Substitution series for a minibinder against a YqcC-like domain-containing protein

The target is a YqcC-like domain-containing protein from Gammaproteobacteria.

Target sequence: MLSNQTQQLLDVLAEQLQAVQLWSSVEPSHEALSSQAPFACDSMPFEMWLQFIFIPKMKQLIEKRLPLPTSMAITPMAEQVWSDMPRYQNVIRVIQQLDDLLNVPR

Starting binder sequence: GPTEEEAEAARDREILAAFRVVLRQWNEIVRELEEAIRAGDDTPATRHALHIARAQAQLTEDYIELMELELAE

Here is the predicted structure of the unmutated complex.
């Protein structure tokens, strides 16, 4: 079931981010979270976008039984940020699994 | 005055519009880098910048989709 599989992968993503010490105890500024400038212009690090934007919004869609995205392409950014860093390969792998799962035709 | 819910929805639509502007900006950067490579500026630095711009455009599209799904509720 897509929502259950997605929830499981979101939990694994959070675990992997914590395992490599990319899970922050400090929330981004209110300005960064509510800015009308998109993520790249706000200079929010990619892992903070995952922790504070992506994961919570996905869980909210699941909780409210709303449709899940069908055109996700998060992997390219993960590869850009961590491609030279073997330490983060499991994080990239989980992100690829999320992209693959969400992009199955429905 | 609008209700709190109506004000929040109006703000969210303004934020979404801002992301669409930035997506257009990233797509413009991608186009310019592609043109530079075709014109002979085909270096590792130019290719790296193109990869970054494409990744940023893709992530911006993802964010837009997430917001659109949330607003459709």
């Amino acid at each position: 079931m897509l929502s259950n599989q997605t929830q499981q992968l979101l939990d694994v993503l959070a675990e992997q981010l914590q395992a490599v010490q990319l899970w922050s105890s400090v929330e981004p500024s209110h300005e960064a979270l509510s800015s009308q400038a998109p993520f790249a212009c706000d200079s929010m690090p990619f892992e903070m976008w995952l922790q504070f934007i992506f994961i919570p919004k996905m869980k909210q869609l699941i909780e409210k039984r709303l449709p899940l995205p069908t055109s996700m392409a998060i992997t390219p950014m993960a590869e850009q940020v961590w491609s030279d860093m073997p330490r983060y390969q499991n994080v990239i792998r989980v992100i690829q699994q999320l992209d693959d799962l969400l992009n199955v035709p429905r | 005055g609008p209700t709190e819910e109506e004000a929040e929805a109006a703000r969210d639509r303004e934020i979404l519009a801002a992301f669409r502007v930035v997506l257009r900006q990233w797509n413009e950067i991608v186009r310019e880098l592609e043109e530079a490579i075709r014109a002979g500026d085909d270096t590792p630095a130019t290719r790296h910048a193109l990869h970054i711009a494409r990744a940023q455009a893709q992530l911006t599209e993802d964010y837009i989709e997430l917001m659109e799904l949330e607003l459709a509720e």

All structures and binding outcomes described here are computational predictions, not measurements.

The binder substitution L66Y ranks far lower than the starting design, which serves as the parent until a variant outranks it. L66, in the binder's second helix, rests against target F54, M58 and P69. The tyrosine variant has no reliably modelled binding mode, suggesting that this nonpolar patch cannot accommodate a larger ring with a polar hydroxyl.

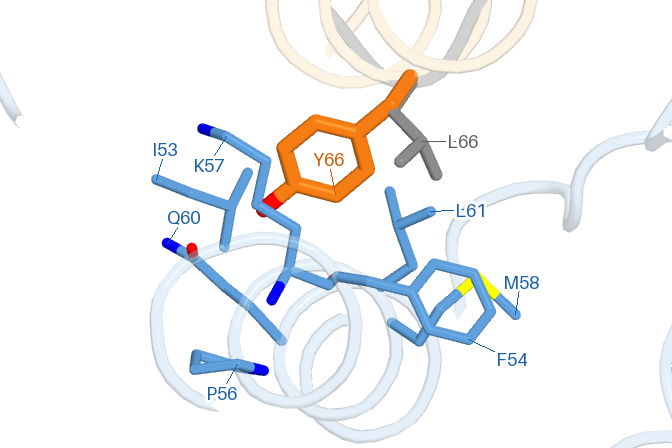
L66Y overlaid on the parent's pose, with the old side chain gray, the new one orange and target residues, including F54, K57 and M58, blue. These views use one predicted model apiece and draw its polar contacts as dashes; the text counts only contacts that most of the models share.

Combining Q56L and Q58M is predicted to impair binding severely. In the parent, these second-helix glutamines lie against target M77 and A73, respectively. Although nonpolar replacements might seem suited to such neighbors, no dependable complex emerges. The contacts do not explain the loss, and neither substitution can be blamed individually.

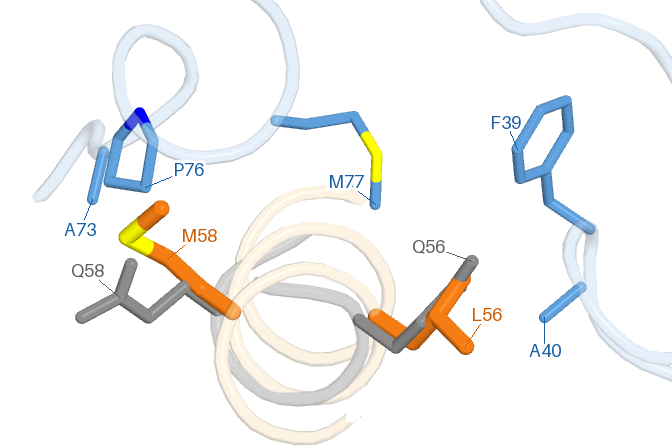
Q56L and Q58M overlaid on the parent's pose, near target F39, A73, P76 and M77.

With L59Y, predicted affinity falls sharply. Binder L59 projects from the second helix into a hydrophobic cluster formed by target F39, F46, W49 and M77. The variant cannot be placed with confidence, probably because the space among these side chains fits a leucine but not a longer, rigid tyrosine.

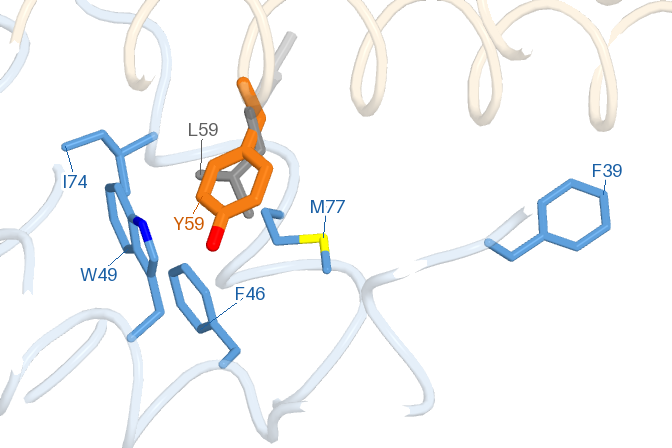
L59Y among target F39, F46, W49 and M77.

The A18S variant ranks about level with the parent and is not retained. A18, in the binder's first helix, leans on target Q36, whereas serine only grazes it. This small contact appears to contribute little.

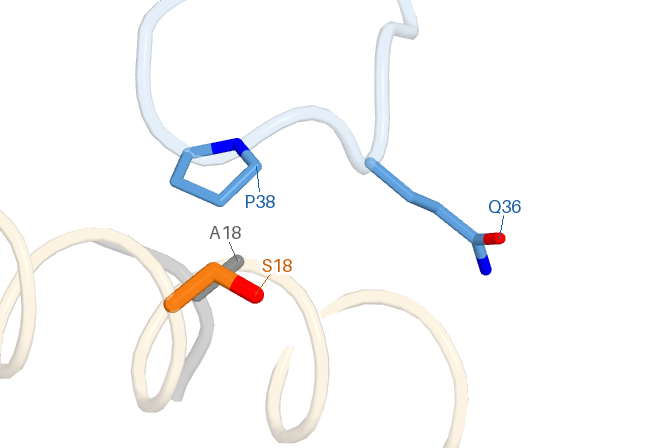
A18S beside target Q36 and P38.

L69F underperforms in silico by a wide margin. Near the end of the binder's second helix, L69 nestles between target L61 and the loop residues P67, L68 and P69. Phenylalanine is also hydrophobic but yields no convincing complex, which implies that side-chain size and shape matter here.

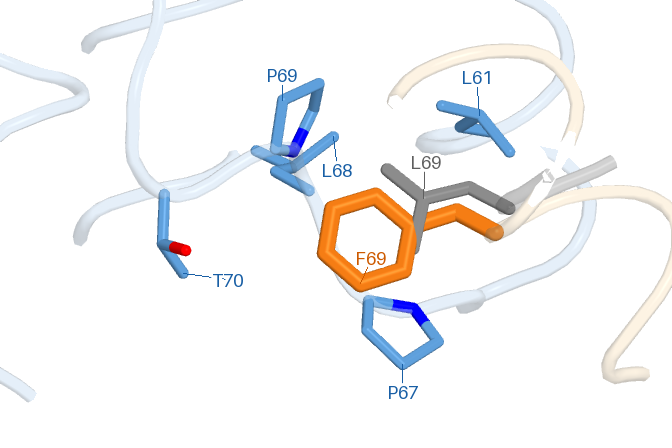
L69F with target L61 and the loop from P67 to T70.

The D62W variant is predicted to bind much worse. Binder D62, in the second helix, touches target M72 and A73 and forms hydrogen bonds with the backbone of A73 and I74. A carboxylate is well suited to exposed backbone NH groups in a loop. Tryptophan cannot accept such bonds through its side chain and may be too bulky, although the uncertain placement of this variant leaves the cause open.

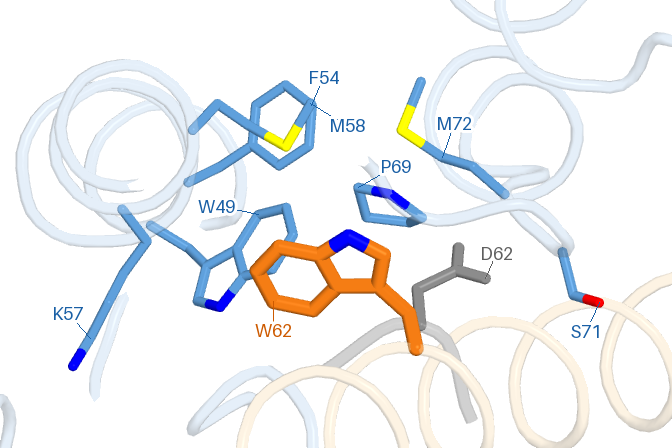
D62W near target W49, F54, S71 and M72.

Together, E14D and L66V rank lower than the parent. E14, in the binder's first helix, has no persistent target partner, while binder L66 reaches target F54, M58 and P69. Valine is shorter and less favorable in a helix, making it the likelier cause, but the substitutions are not separated and the variant's binding mode is unresolved.

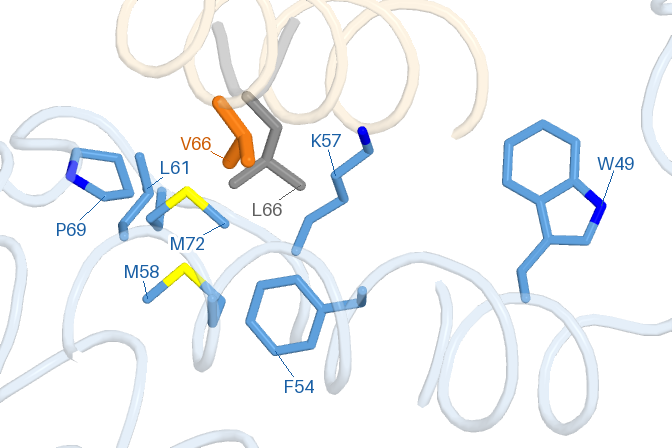
L66V with target F54, M58, L61 and P69.

Predicted affinity is essentially unchanged by D62Y. The tyrosine keeps the contacts with target M72 and A73 and the hydrogen bond to the A73 backbone, loses the bond to I74, and adds packing against W49 and I74. The binder also shifts: its Q56 leaves target M77 for S43 and the M44 backbone, and its Q58 meets M77, while its Y63 and E65 stop packing against target W49 and P69, respectively. The gains may simply offset the losses, and the parent keeps D62.

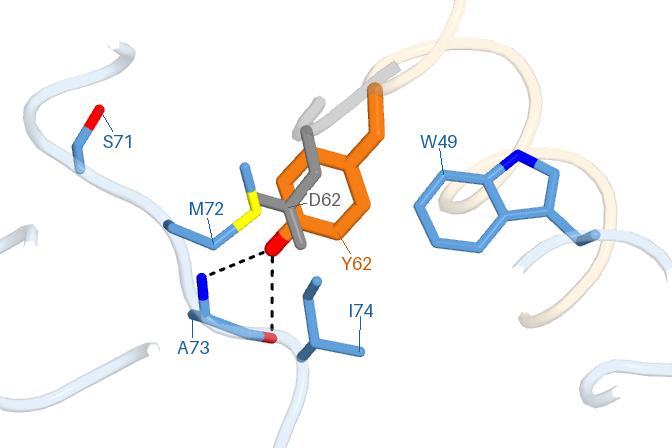
D62Y beside target W49, M72, A73 and I74.

V22I makes no appreciable difference to the ranking and is not carried forward. Valine at this first-helix position touches target P38, whereas isoleucine touches Q36. Either branched side chain seems acceptable along this target loop.

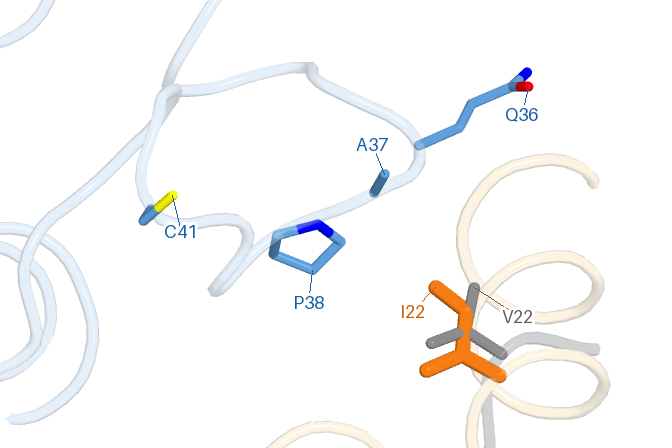
V22I next to target Q36, A37 and P38.

A variant carrying I15K and A55Y strongly underperforms in silico. Binder I15, in the first helix, makes no consistent contact in this parent, while A55, in the second, sits against target P76 and M77. No trustworthy complex is obtained. Tyrosine may crowd that surface, though an effect of the added lysine charge cannot be excluded.

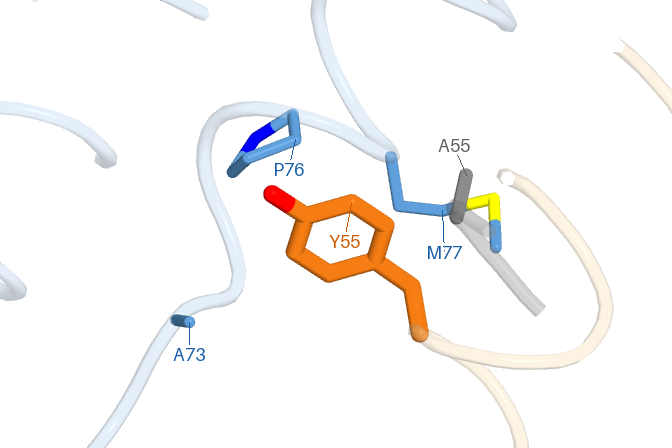
A55Y facing target A73, P76 and M77.

E73G is predicted to improve binding, and this variant becomes the parent. The binder's C-terminal glutamate forms a salt bridge with target K64 and lies against target L66; glycine gives up the bridge and scarcely reaches the leucine. Exposed salt bridges at flexible chain ends are often worth little, but the contacts do not account for the gain.

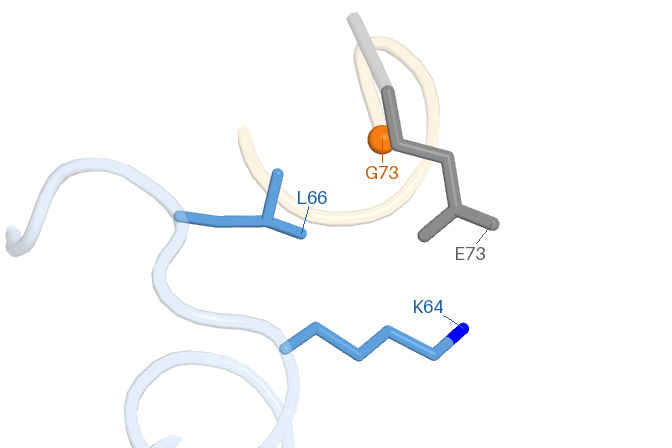
E73G near target K64 and L66.

On this background, E70V ranks higher and is carried forward as well. Glutamate at this second-helix position pairs with target K57, whereas valine makes packing contacts with K57 and L61. The lysine instead forms salt bridges with E8 and D12 of the binder's first helix. Binder E65 also gains packing against target S71, while binder Q58 loses a contact with target P76. The benefit plausibly comes from covering nonpolar surface while K57 still has acidic partners.

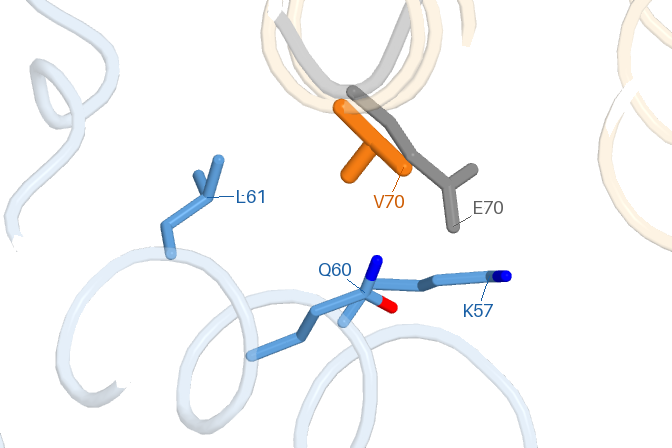
E70V with target K57, Q60 and L61.

Predicted affinity falls when D62N is introduced into the new parent. Asparagine preserves the packing with target M72 and A73 and the hydrogen bond to the A73 backbone, but not the bond to I74, and binder E65 no longer packs against target S71. A neutral amide may engage this loop less well than a carboxylate of similar size.

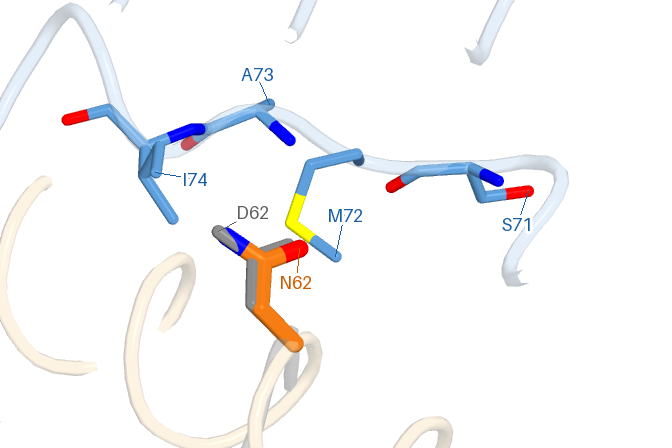
D62N alongside target S71, M72, A73 and I74.

The D62E variant ranks far below the parent. Glutamate retains the charge and the contacts with target M72 and A73, yet loses the hydrogen bond to I74. Binder E65 loses both its packing and its hydrogen bond with target S71, and binder I15 parts from target S34, although binder Q56 gains target F39. The extra methylene appears to disturb the fit of neighboring residues, so charge alone is probably not enough.

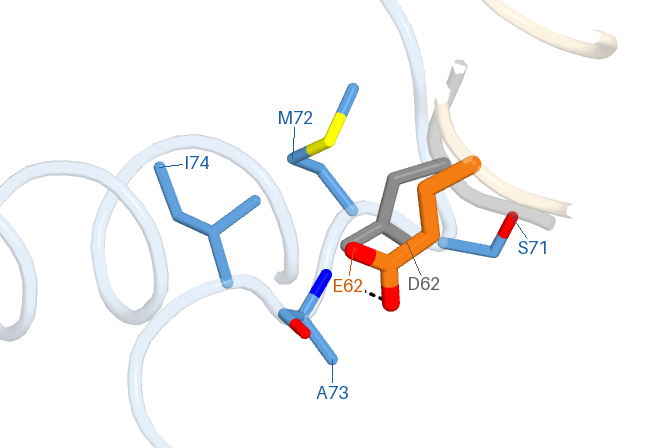
D62E against the target segment from S71 to I74.

Pairing Y63Q with E65T is predicted to impair binding greatly. In the parent's second helix, Y63 contacts target F39, W49 and I53, while E65 lies against target P69 and S71 and forms hydrogen bonds with the backbone of T70 and S71. The variant has no well-defined bound position. Removing the aromatic ring, shortening the hydrogen-bonding side chain, or both could be responsible.

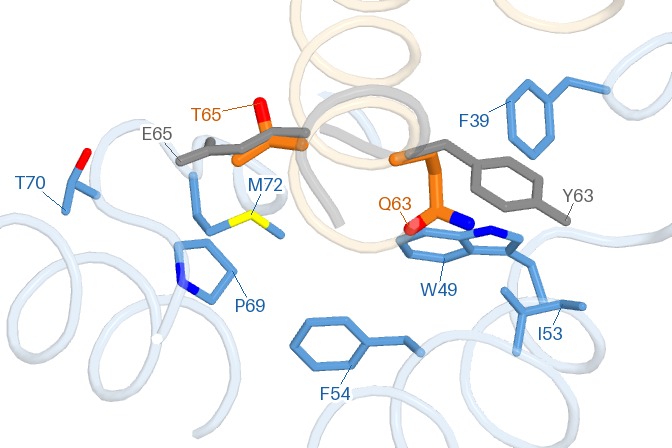
Y63Q and E65T overlaid on the parent's pose, near target F39, W49, I53, P69 and T70.

The variant with A55L and M67L far outperforms the parent in silico and replaces it. Both positions lie in the second helix. Binder L55 keeps alanine's contacts with target P76 and M77 and extends to Q80, whereas binder L67 only brushes target K57, against which the methionine rests. Fuller hydrophobic packing at position 55 is the more obvious explanation, but neither substitution is tested alone. Binder D62 also loses its hydrogen bond to target I74, so that bond appears dispensable and is unlikely by itself to explain the results at position 62.

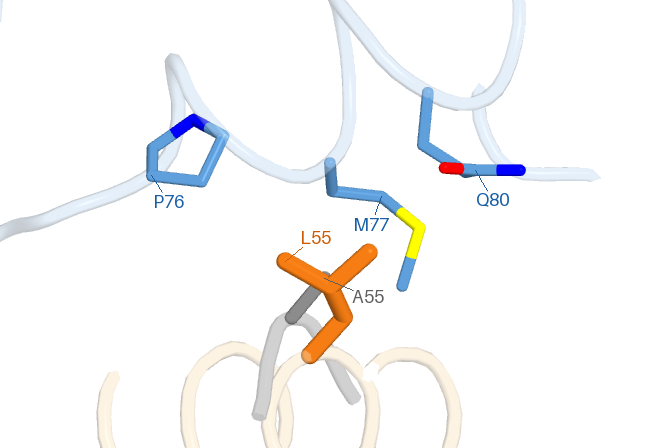
A55L facing target P76, M77 and Q80.

L66K is predicted to bind far worse than this parent. Binder L66 now lies against target F54, K57 and M58, and the lysine variant gives no credible complex. A positive charge would presumably be costly on a largely nonpolar patch, especially beside the target's own lysine.

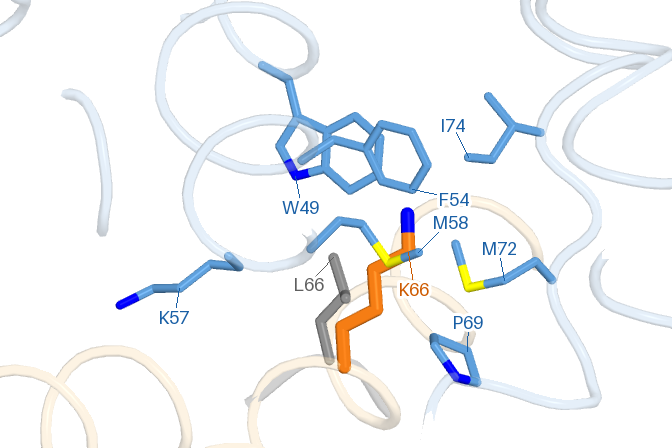
L66K overlaid on the parent's pose, among target F54, K57, M58 and P69.

With E14M and L55K together, predicted affinity falls steeply. Binder E14 still lacks a stable target contact, whereas L55 covers target P76, M77 and Q80. Placing a charge against proline and methionine is the likelier problem, though the variant cannot be positioned reliably and a contribution from E14M remains possible.

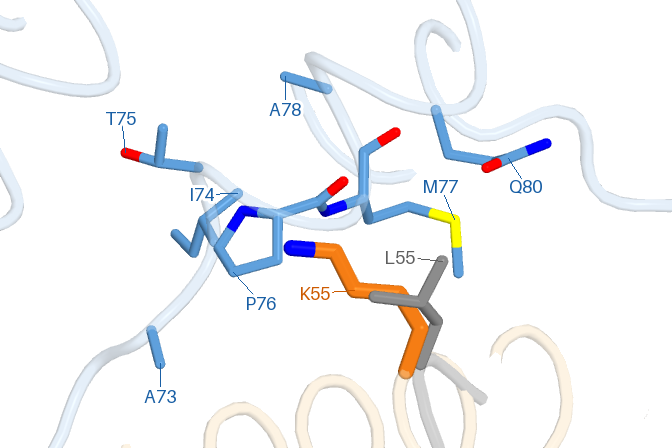
L55K overlaid on the parent's pose, near target P76, M77 and Q80.

The highest-ranked design carries A55L, M67L, E70V and E73G. It has a confidently modelled interface and is predicted to bind far better than the starting design.

Final binder sequence: GPTEEEAEAARDREILAAFRVVLRQWNEIVRELEEAIRAGDDTPATRHALHIARLQAQLTEDYIELLELVLAG

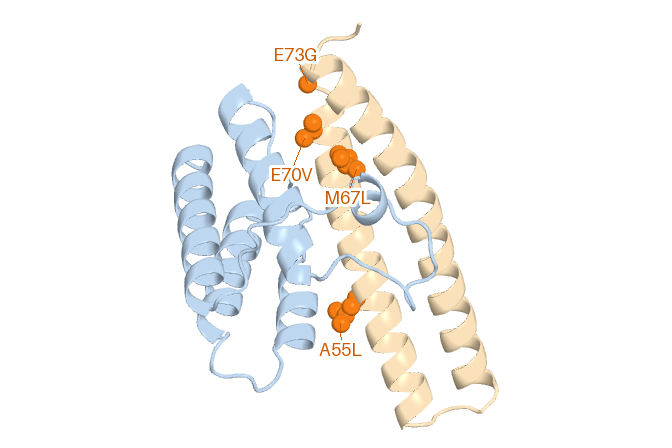
The whole final complex, with the target pale blue, the binder pale orange and side chains that differ from the start as orange spheres.

For this target, the predictions favor a helix presenting a stripe of medium-sized aliphatic side chains. Binder L59 meets target F46, W49 and M77, binder L66 meets F54 and M58, and binder L69 meets L61 and the loop from P67 to P69. Binder V70 extends the stripe over target K57 and L61, and L55, favored in combination with L67, extends it over target P76 and M77. Alongside, the ring of binder Y63 covers target W49 and I53.

The favored polar contacts run from binder D62 and E65 to the backbone of the target loop spanning T70 to A73, although E65 is varied only together with Y63. Position 62 suits aspartate, with tyrosine the only tested alternative that ranks comparably. In the first helix, binder E8 and D12 pair with target K57 and binder E5 with target K64, while positions 18 and 22 tolerate conservative changes. Valine and glycine are preferred to the salt-bridging glutamates at binder positions 70 and 73, respectively. The predictions disfavor aromatic replacements for the leucines at 59, 66 and 69, lysine within the hydrophobic stripe, and tryptophan, glutamate or asparagine at 62.